The binder covers a surface of a mycobacterial STAS domain-containing protein where strands, loops and a helix form a hydrophobic patch bordered by arginines. It is an 83-residue minibinder that meets the target with two helices. Every structure and binding outcome here comes from computation, not measurement.

Target sequence: MTALPDTYARFERCEPRNRYLIDCGAAQLHVHARGTATVLRLEGDIDVSNANLIGQAIRRFCRLNAPLILDVSHLDFLGVAGLRMLLTLNQEIRHADLHCSVVGGAALRHLTRVFIDHGLPIVDSVSEAMAAVDDRITARRLARSGALHQREPQREKPYAAIETITTLSALG

Starting binder: GKEEIRQERIRLLKKAIREVEEDLIFFKMYLDLSLNYRDDNKGASKRSREDVDELIQNLKDLIAEFEAALAQEQRLLKKLEAQ

Predicted structure:
């Protein structure tokens, strides 16, 4: 295991060998792979102190161009900063034509009762989220097999490499 | 002056290198998880196994691209620091 940057004070492979834990201050981010989906479960508190940190961690997994499941059903607290982070991520994910399901819980539903035009793809369980992922995979496979070959959107670009090249050019 | 500009370029480049290194940590972590998932689900359908294999190959390709970018950045940093 490699030492993590200060932003992620701890990054651990947990036992059993199918989970990683990212320390996000007052919250912890559990990372699992299920099929082709990335399952990101948040536990603890999300507020102004860690919302940006969590958002940046999730964005890194979005670069995989694979279905994403955000499980927020185990949060103890979700503040307005956390909701804003989720709304911003959702808009980015939809723009990239990526699948995302949000497994909701009491903390999220309390806020979305007030912010009713939120657009979050909320489901009630990880099982429901996985079913939505399977449906999307099947639909994309059928479209490829029944029609013209089409490249999937937003695949495999190395964002950091592109940004690095652009930055170096701007420096020079 | 010229030295101030060079030092700012070095600072920005070191930041970019750190960011690529962090990205690689995350991609390699997810590759490990994906490989473990594949090992644990060999009984899945042929179609499901093929989807997971494609994801794993895409991850490997992504890691290789980021490693190449990191090497380019490190070479430039060495050049700037030698000036």
């Amino acid at each position: 295991m490699t030492a993590l940057p200060d932003t992620y004070a701890r990054f651990e492979r947990c036992e059993p060998r199918n989970r990683y834990l990212i320390d996000c201050g007052a919250a912890q981010l559990h990372v699992h792979a299920r099929g082709t989906a990335t399952v990101l479960r948040l536990e603890g508190d999300i507020d102004v102190s860690n919302a940006n940190l969590i958002g940046q961690a999730i964005r890194r997994f979005c670069r995989l161009n694979a279905p994403l499941i955000l499980d927020v059903s185990h949060l103890d607290f979700l503040g307005v900063a956390g909701l804003r982070m989720l709304l911003t991520l959702n808009q980015e994910i939809r723009h990239a034509d990526l699948h995302c399901s949000v497994v909701g819980g009491a903390a999220l539903r309390h806020l979305t009762r007030v912010f009713i035009d939120h657009g979050l793809p909320i489901v009630d369980s990880v099982s429901e989220a996985m079913a939505a992922v399977d449906d999307r995979i099947t639909a994309r496979r059928l479209a490829r097999s029944g029609a013209l070959h089409q490249r999937e959107p937003q695949r495999e670009k190395p964002y950091a490499a592109i940004e690095t090249i652009t930055t170096l050019s701007a420096l020079g | 002056g010229k030295e101030e500009i060079r030092q700012e370029r070095i600072r920005l480049l070191k930041k970019a290198i750190r960011e690529v290194e962090e990205d690689l940590i995350f991609f390699k972590m997810y590759l490990d998880l994906s490989l473990n998932y594949r090992d644990d689900n060999k009984g899945a359908s042929k179609r499901s196994r093929e989807d997971v294999d494609e994801l794993i190959q895409n991850l490997k390709d992504l890691i290789a691209e980021f490693e190449a970018a990191l090497a380019q950045e490190q070479r430039l940093l060495k050049k700037l620091e030698a000036q």

Mutations are always in the binder. Each mutant is built on and compared with the incumbent, the best design so far.

## D32Q, Y37N and D51Q

Binder D32 pairs with target R13 and hydrogen-bonds to Y20, binder Y37 lies along target A33 to G35, and binder D51 pairs with target R141. Before I order D32Q, Y37N and D51Q, do they hurt binding?

Yes, predicted binding suffers, and the starting design stays. Both salt bridges disappear, and N37 reaches only target A33, losing a hydrogen bond to the G35 backbone. Any of these losses could be responsible.

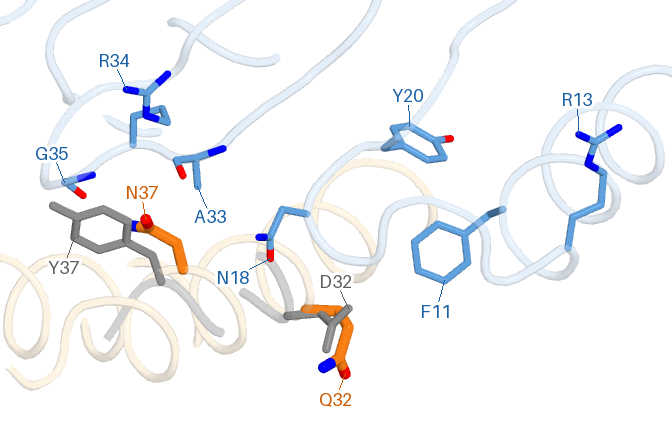
Y37N and D32Q near target R13, Y20 and A33 to G35, with old side chains gray, new ones orange and target residues blue. Each close-up shows one of several predicted models, with close polar atoms joined by dashes; the discussion ignores those that don't recur across predictions.

## Y37H and R47W

Binder Y37 hydrogen-bonds to the backbone of target G35, while binder R47 rests against the like-charged target R141. Which binds more tightly, the Y37H, R47W mutant or the incumbent?

The incumbent does, by prediction. The mutant has no reliable placement, so contacts cannot explain why. Histidine may fall short of tyrosine's reach, or tryptophan may be too bulky.

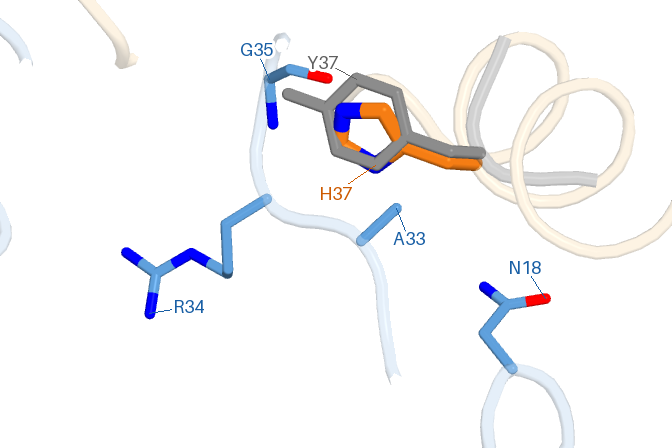
Y37H beside target A33, R34 and G35.

## L59F

L59, on the binder's second helix, only grazes target L64. Is L59F worth trying?

Probably not; binding is predicted to fall. The modelled complex is uncertain, though one possibility is that a rigid ring fits poorly where leucine sits.

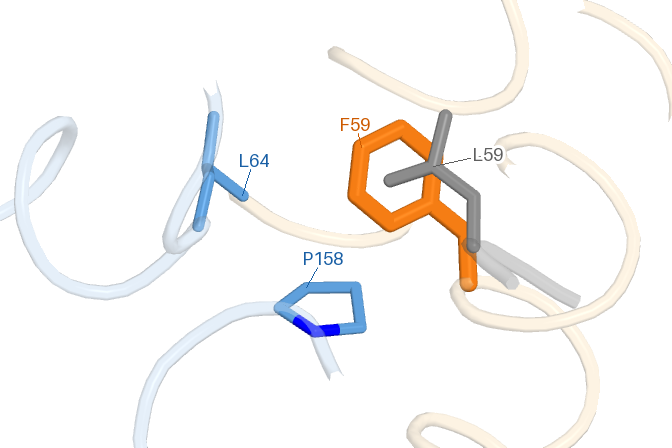
L59F with target L64 and P158.

## L13M, L33E and N36K

Binder L13 has no lasting target contact, L33 nestles among target N18, R19, Y20, V31 and H32, and binder N36 hydrogen-bonds to target R17. Would ordering L13M, L33E and N36K cost me binding?

Yes, the predicted loss is large, and no dependable pose emerges. Burying glutamate in leucine's place is plausibly costly, as is putting lysine beside target R17, but the effects cannot be separated.

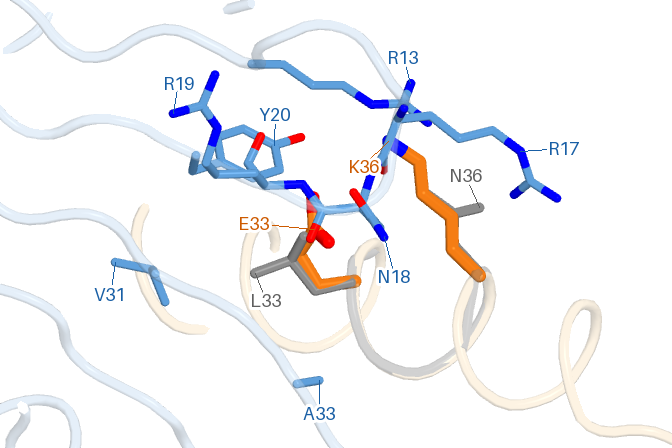
L33E and N36K, overlaid on the incumbent's pose, near target R17, Y20 and V31.

## F27V, S34A and F66V

Binder F27 leans on target R63 and L64, binder S34 brushes target A33, and binder F66 meets target P158. Between the incumbent and the F27V, S34A, F66V mutant, which holds tighter?

The prediction favors the incumbent. The mutant's contacts are unresolved, but shrinking two aromatic rings to valines probably sacrifices hydrophobic packing.

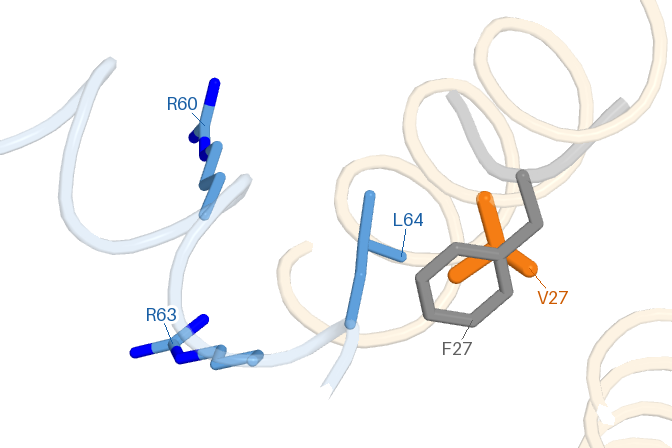
F27V beside target R60, R63 and L64.

## N36W and D51E

Binder N36 hydrogen-bonds to target R17, and binder D51 forms a salt bridge with target R141. Are N36W and D51E worth it?

Not for binding; no change is expected, and neither is kept. W36 lies against target R17 and N18, while E51 loses the salt bridge. The new packing may offset the lost polar bonds, or those bonds may matter little.

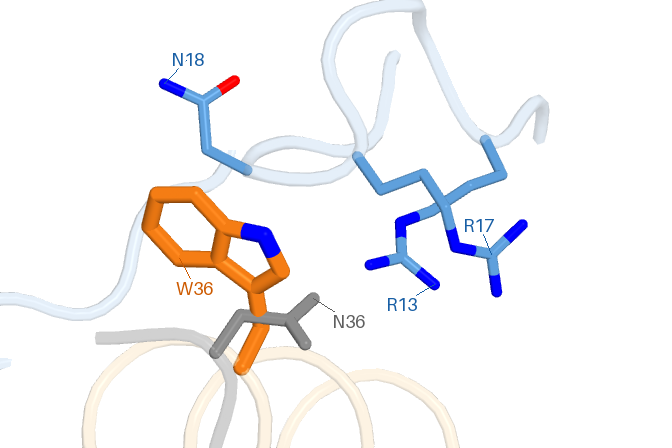
N36W near target R13, R17 and N18.

## L33F and N36E

Binder L33 fills the space around target Y20 and V31, with binder N36 nearby on target R17. Before L33F and N36E go on the order sheet, do they harm binding?

Yes, computed binding drops sharply, and the mutant cannot be placed with confidence. Both mutants that replace L33 fare badly, suggesting a site intolerant of charge or bulk, although both also change N36.

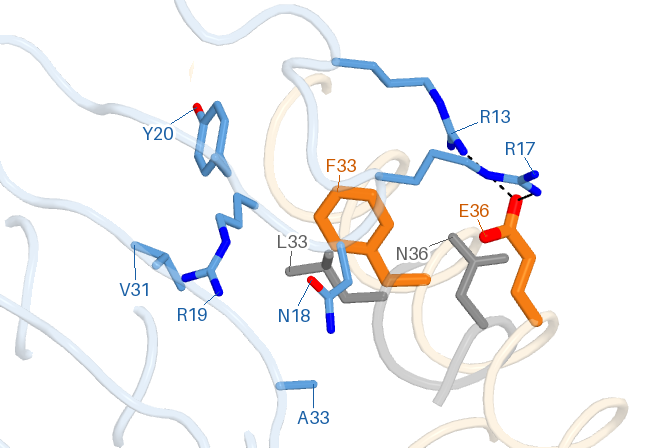
L33F and N36E among target R17, N18, Y20 and V31.

## E73G

E73, on the binder's second helix, makes no consistent contact with the target. Which binds more tightly, E73G or the incumbent?

E73G does, by a wide predicted margin, and becomes the incumbent. G73 itself only skims target I165, but the binder shifts: its R9 reaches target L168 and its A16 meets target A161 and T164, while its F66 leaves target P158. Glycine usually destabilizes a helix, yet here removing a side chain seems to let this target helix settle closer.

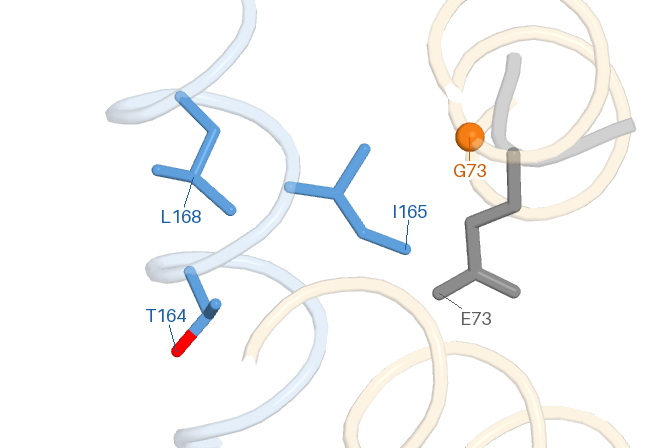
E73G with target T164, I165 and L168.

## F26D, Y37Q and G73W

Binder F26 sits among target Y8, F11, R60 and F61, binder Y37 follows target A33 to G35, and binder G73 lies near target I165. Should I try F26D, Y37Q and G73W?

Probably not; a steep fall in binding is predicted. D26 bonds with target Y20 and R60, Q37 retains only target A33, and W73 presses on target I165. The pose moves, taking binder R9 and A16 off contacts with that target helix. The new polar bonds apparently cannot repay the lost packing.

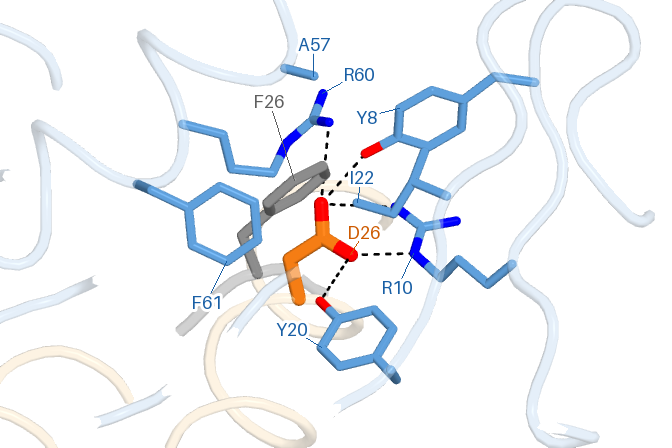
F26D among target Y8, Y20, R60 and F61.

## E22D, R47G and L77H

Binder E22 pairs with target R60, binder R47 touches target R141, and binder L77 has no regular partner. If I order E22D, R47G and L77H, does binding suffer?

Yes, it is predicted to weaken. D22 trades the salt bridge for a backbone hydrogen bond, and G47 hardly reaches target R141. Binder E19 also loses target R60, and binder D23 and F27 lose packing against target R63. A looser hold on these arginines may explain the decline.

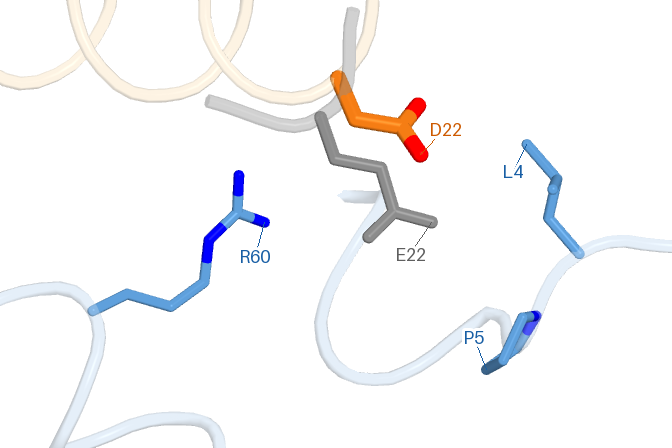
E22D near target L4, P5 and R60.

## R9K and L55H

Binder R9 rests on target L168 and L171, and binder L55 on target T36. Does the R9K, L55H mutant or the incumbent bind better?

Neither; they look equivalent in the prediction, so the incumbent stays. K9 keeps target L168 and H55 keeps target T36, which may be enough despite some lost contacts.

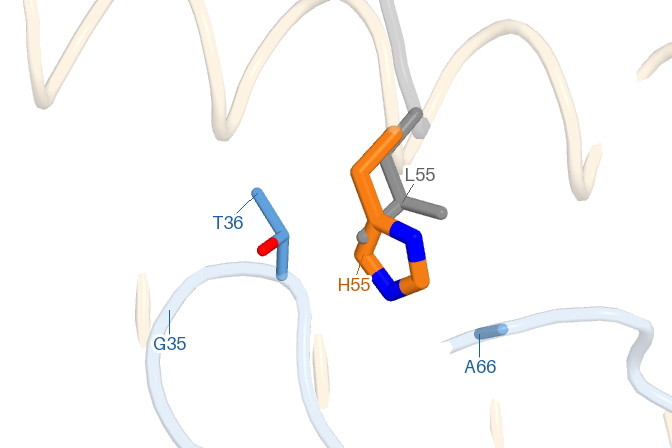
L55H beside target G35, T36 and A66.

## F26W, F27M and L76D

Binder F26 occupies the patch around target F61, binder F27 covers target R63 and L64, and binder L76 meets target L168 and S169. Are F26W, F27M and L76D worthwhile?

Probably not; weaker binding is expected. W26 reaches target I22 and A57 but leaves Y8, M27 keeps only target L64, and D76 hydrogen-bonds to target S169 while losing L168. Lost packing at any of these positions could contribute.

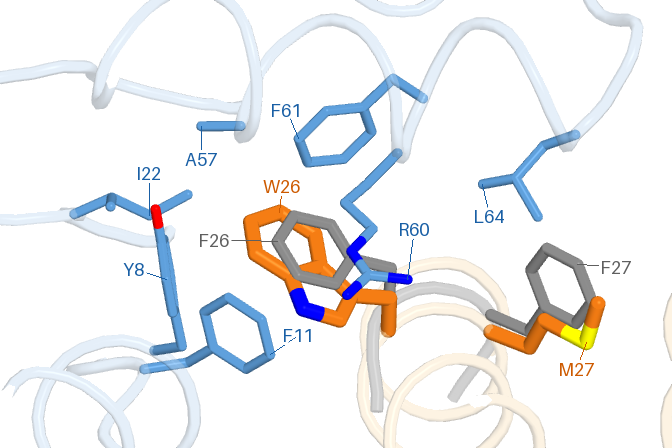
F26W and F27M with target F11, R60, F61 and L64.

## F26Y and D32Y

Binder F26 contacts target Y8, F11, R60 and F61, and binder D32 bonds with target R13 and Y20. Before I order F26Y and D32Y, do they hurt binding?

No, they are actually predicted to help, and this mutant becomes the incumbent. Y26 stays against target F11, R60 and F61, while Y32 rests on target Y20 without aspartate's polar bonds. The contacts offer no clear reason for the gain.

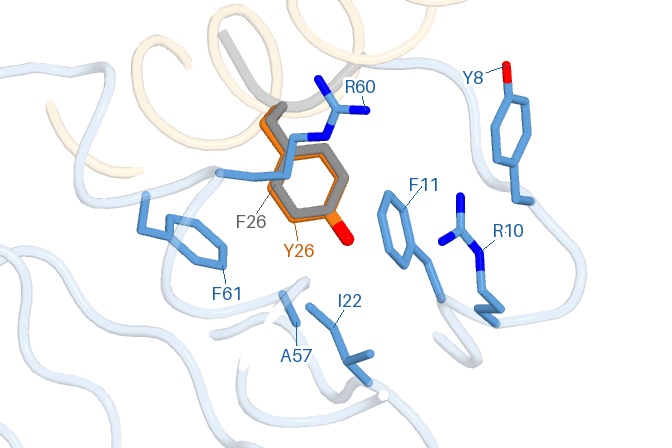
F26Y among target Y8, F11, R60 and F61.

## Y32D

Binder Y32 now lies against target Y20. Which is the tighter binder, the Y32D mutant or the incumbent?

Neither; their computed binding is about equal, and Y32 stays. Aspartate restores the salt bridge to target R13 and the hydrogen bond to Y20. Since either residue serves, F26Y appears to account for the preceding gain.

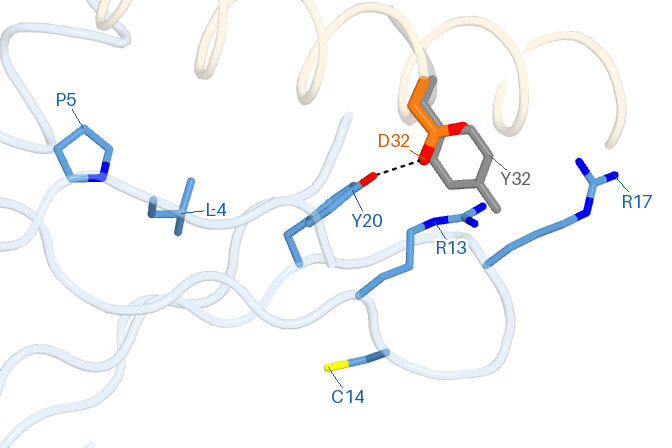
Y32D near target R13, R17 and Y20.

## L31Q

L31, on the binder's first helix, has no stable contact with the target. Is L31Q worth making?

Not for binding; the prediction is essentially unchanged, and L31 is retained. Glutamine finds no steady partner either, presumably because the position lies outside the interface.

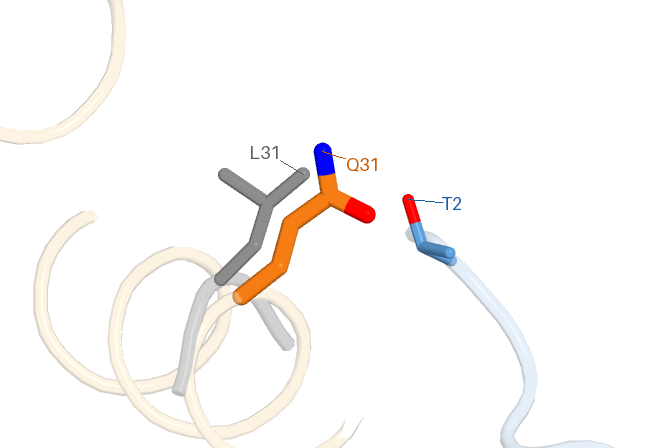
L31Q with target T2.

## E22I, Y32D and L55H

In the incumbent, E22 pairs with target R10 and leans on R60, Y32 touches target Y20, and L55 touches target T36. Would E22I, Y32D and L55H damage binding if I ordered them?

No, modelled binding improves, and all three enter the new incumbent. Binder I22 packs against target R60, D32 regains its bonds to target R13 and Y20, and H55 holds target T36. Binder Y26 also gains target A57. Isoleucine may suit the nonpolar stem of the arginine. Earlier neutral mutants carrying Y32D or L55H point toward E22I, but it is not tested alone.

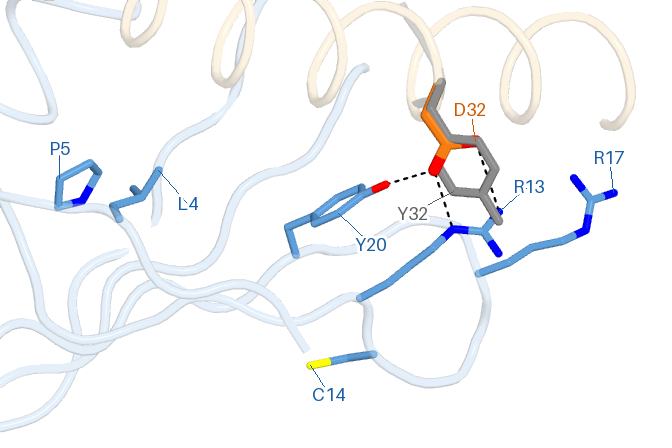
Y32D beside target R13, C14 and Y20.

## E54H

Binder E54 makes only glancing contact with target R144. Compared with the incumbent, does E54H bind more or less tightly?

Neither; the two are predicted to be alike, and E54 stays. H54 has no persistent target contact, suggesting a peripheral position. Binder I22 and I25 pick up target P5 without evident benefit.

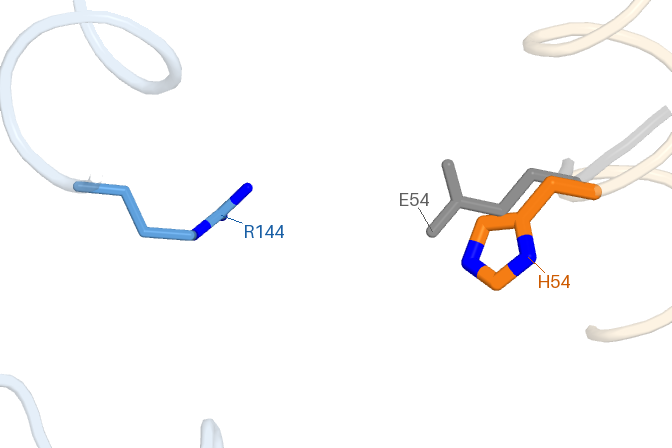
E54H with target R144.

## Y26Q and L76I

Binder Y26 is surrounded by target L4, Y8, A57, R60 and F61, and binder L76 rests on target L168 and S169. Are Y26Q and L76I worth a try?

Probably not; binding is expected to decline. Q26 keeps only target R60 and F61, I76 loses target L168, and binder I25 and M29 slip off target F11. Thinner hydrophobic packing at either site is a likely cause.

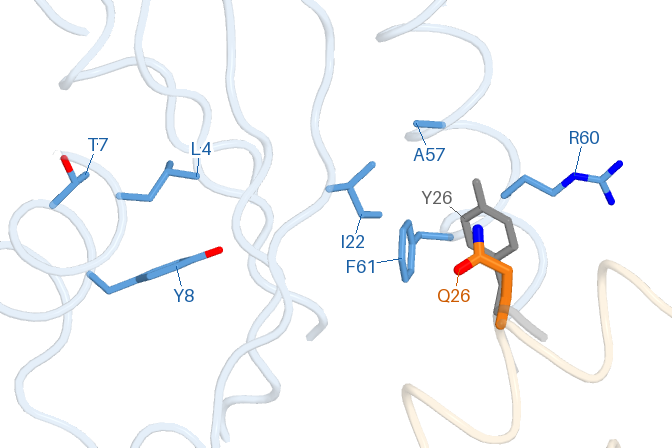
Y26Q among target L4, Y8, A57, R60 and F61.

## What this target wants

The best design overall carries E22I, F26Y, L55H and E73G. Its interface is confidently modelled, and its predicted binding is far better than the start's.

Final binder: GKEEIRQERIRLLKKAIREVEIDLIYFKMYLDLSLNYRDDNKGASKRSREDVDEHIQNLKDLIAEFEAALAQGQRLLKKLEAQ

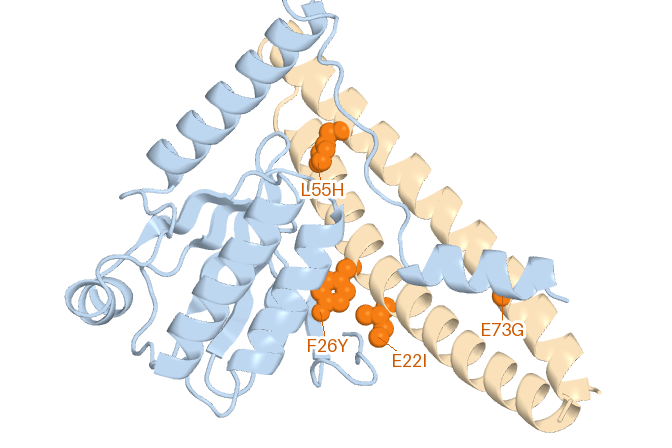
The whole final complex, with the target pale blue, the binder pale orange and side chains that differ from the start as orange spheres.

The predictions favor a first helix with a hydrophobic center. Binder position 26 does best with tyrosine, against target Y8, A57, R60 and F61. Around it, binder F27, M29 and Y30 cover target L64, F11 and T38, respectively. Binder L33 fits by target Y20 and V31, and binder Y37 reaches the backbone of target G35. At the rim, binder D23 pairs with target R60 and R63, position 22 accommodates isoleucine, and position 32 accepts aspartate or tyrosine.

On the second helix, the clearest predicted preference is glycine at 73, which appears to make room for the target helix spanning A161 to L171. Binder R9, A16 and L76 pack against that helix. Binder positions 31, 54 and 55 tolerate the replacements tried.

The predictions disfavor phenylalanine at binder position 59. They also argue against charge or bulk at 33, small polar residues at 26, and replacing F27, Y37 or L76, though these cautions rest on mutants with several changes at once.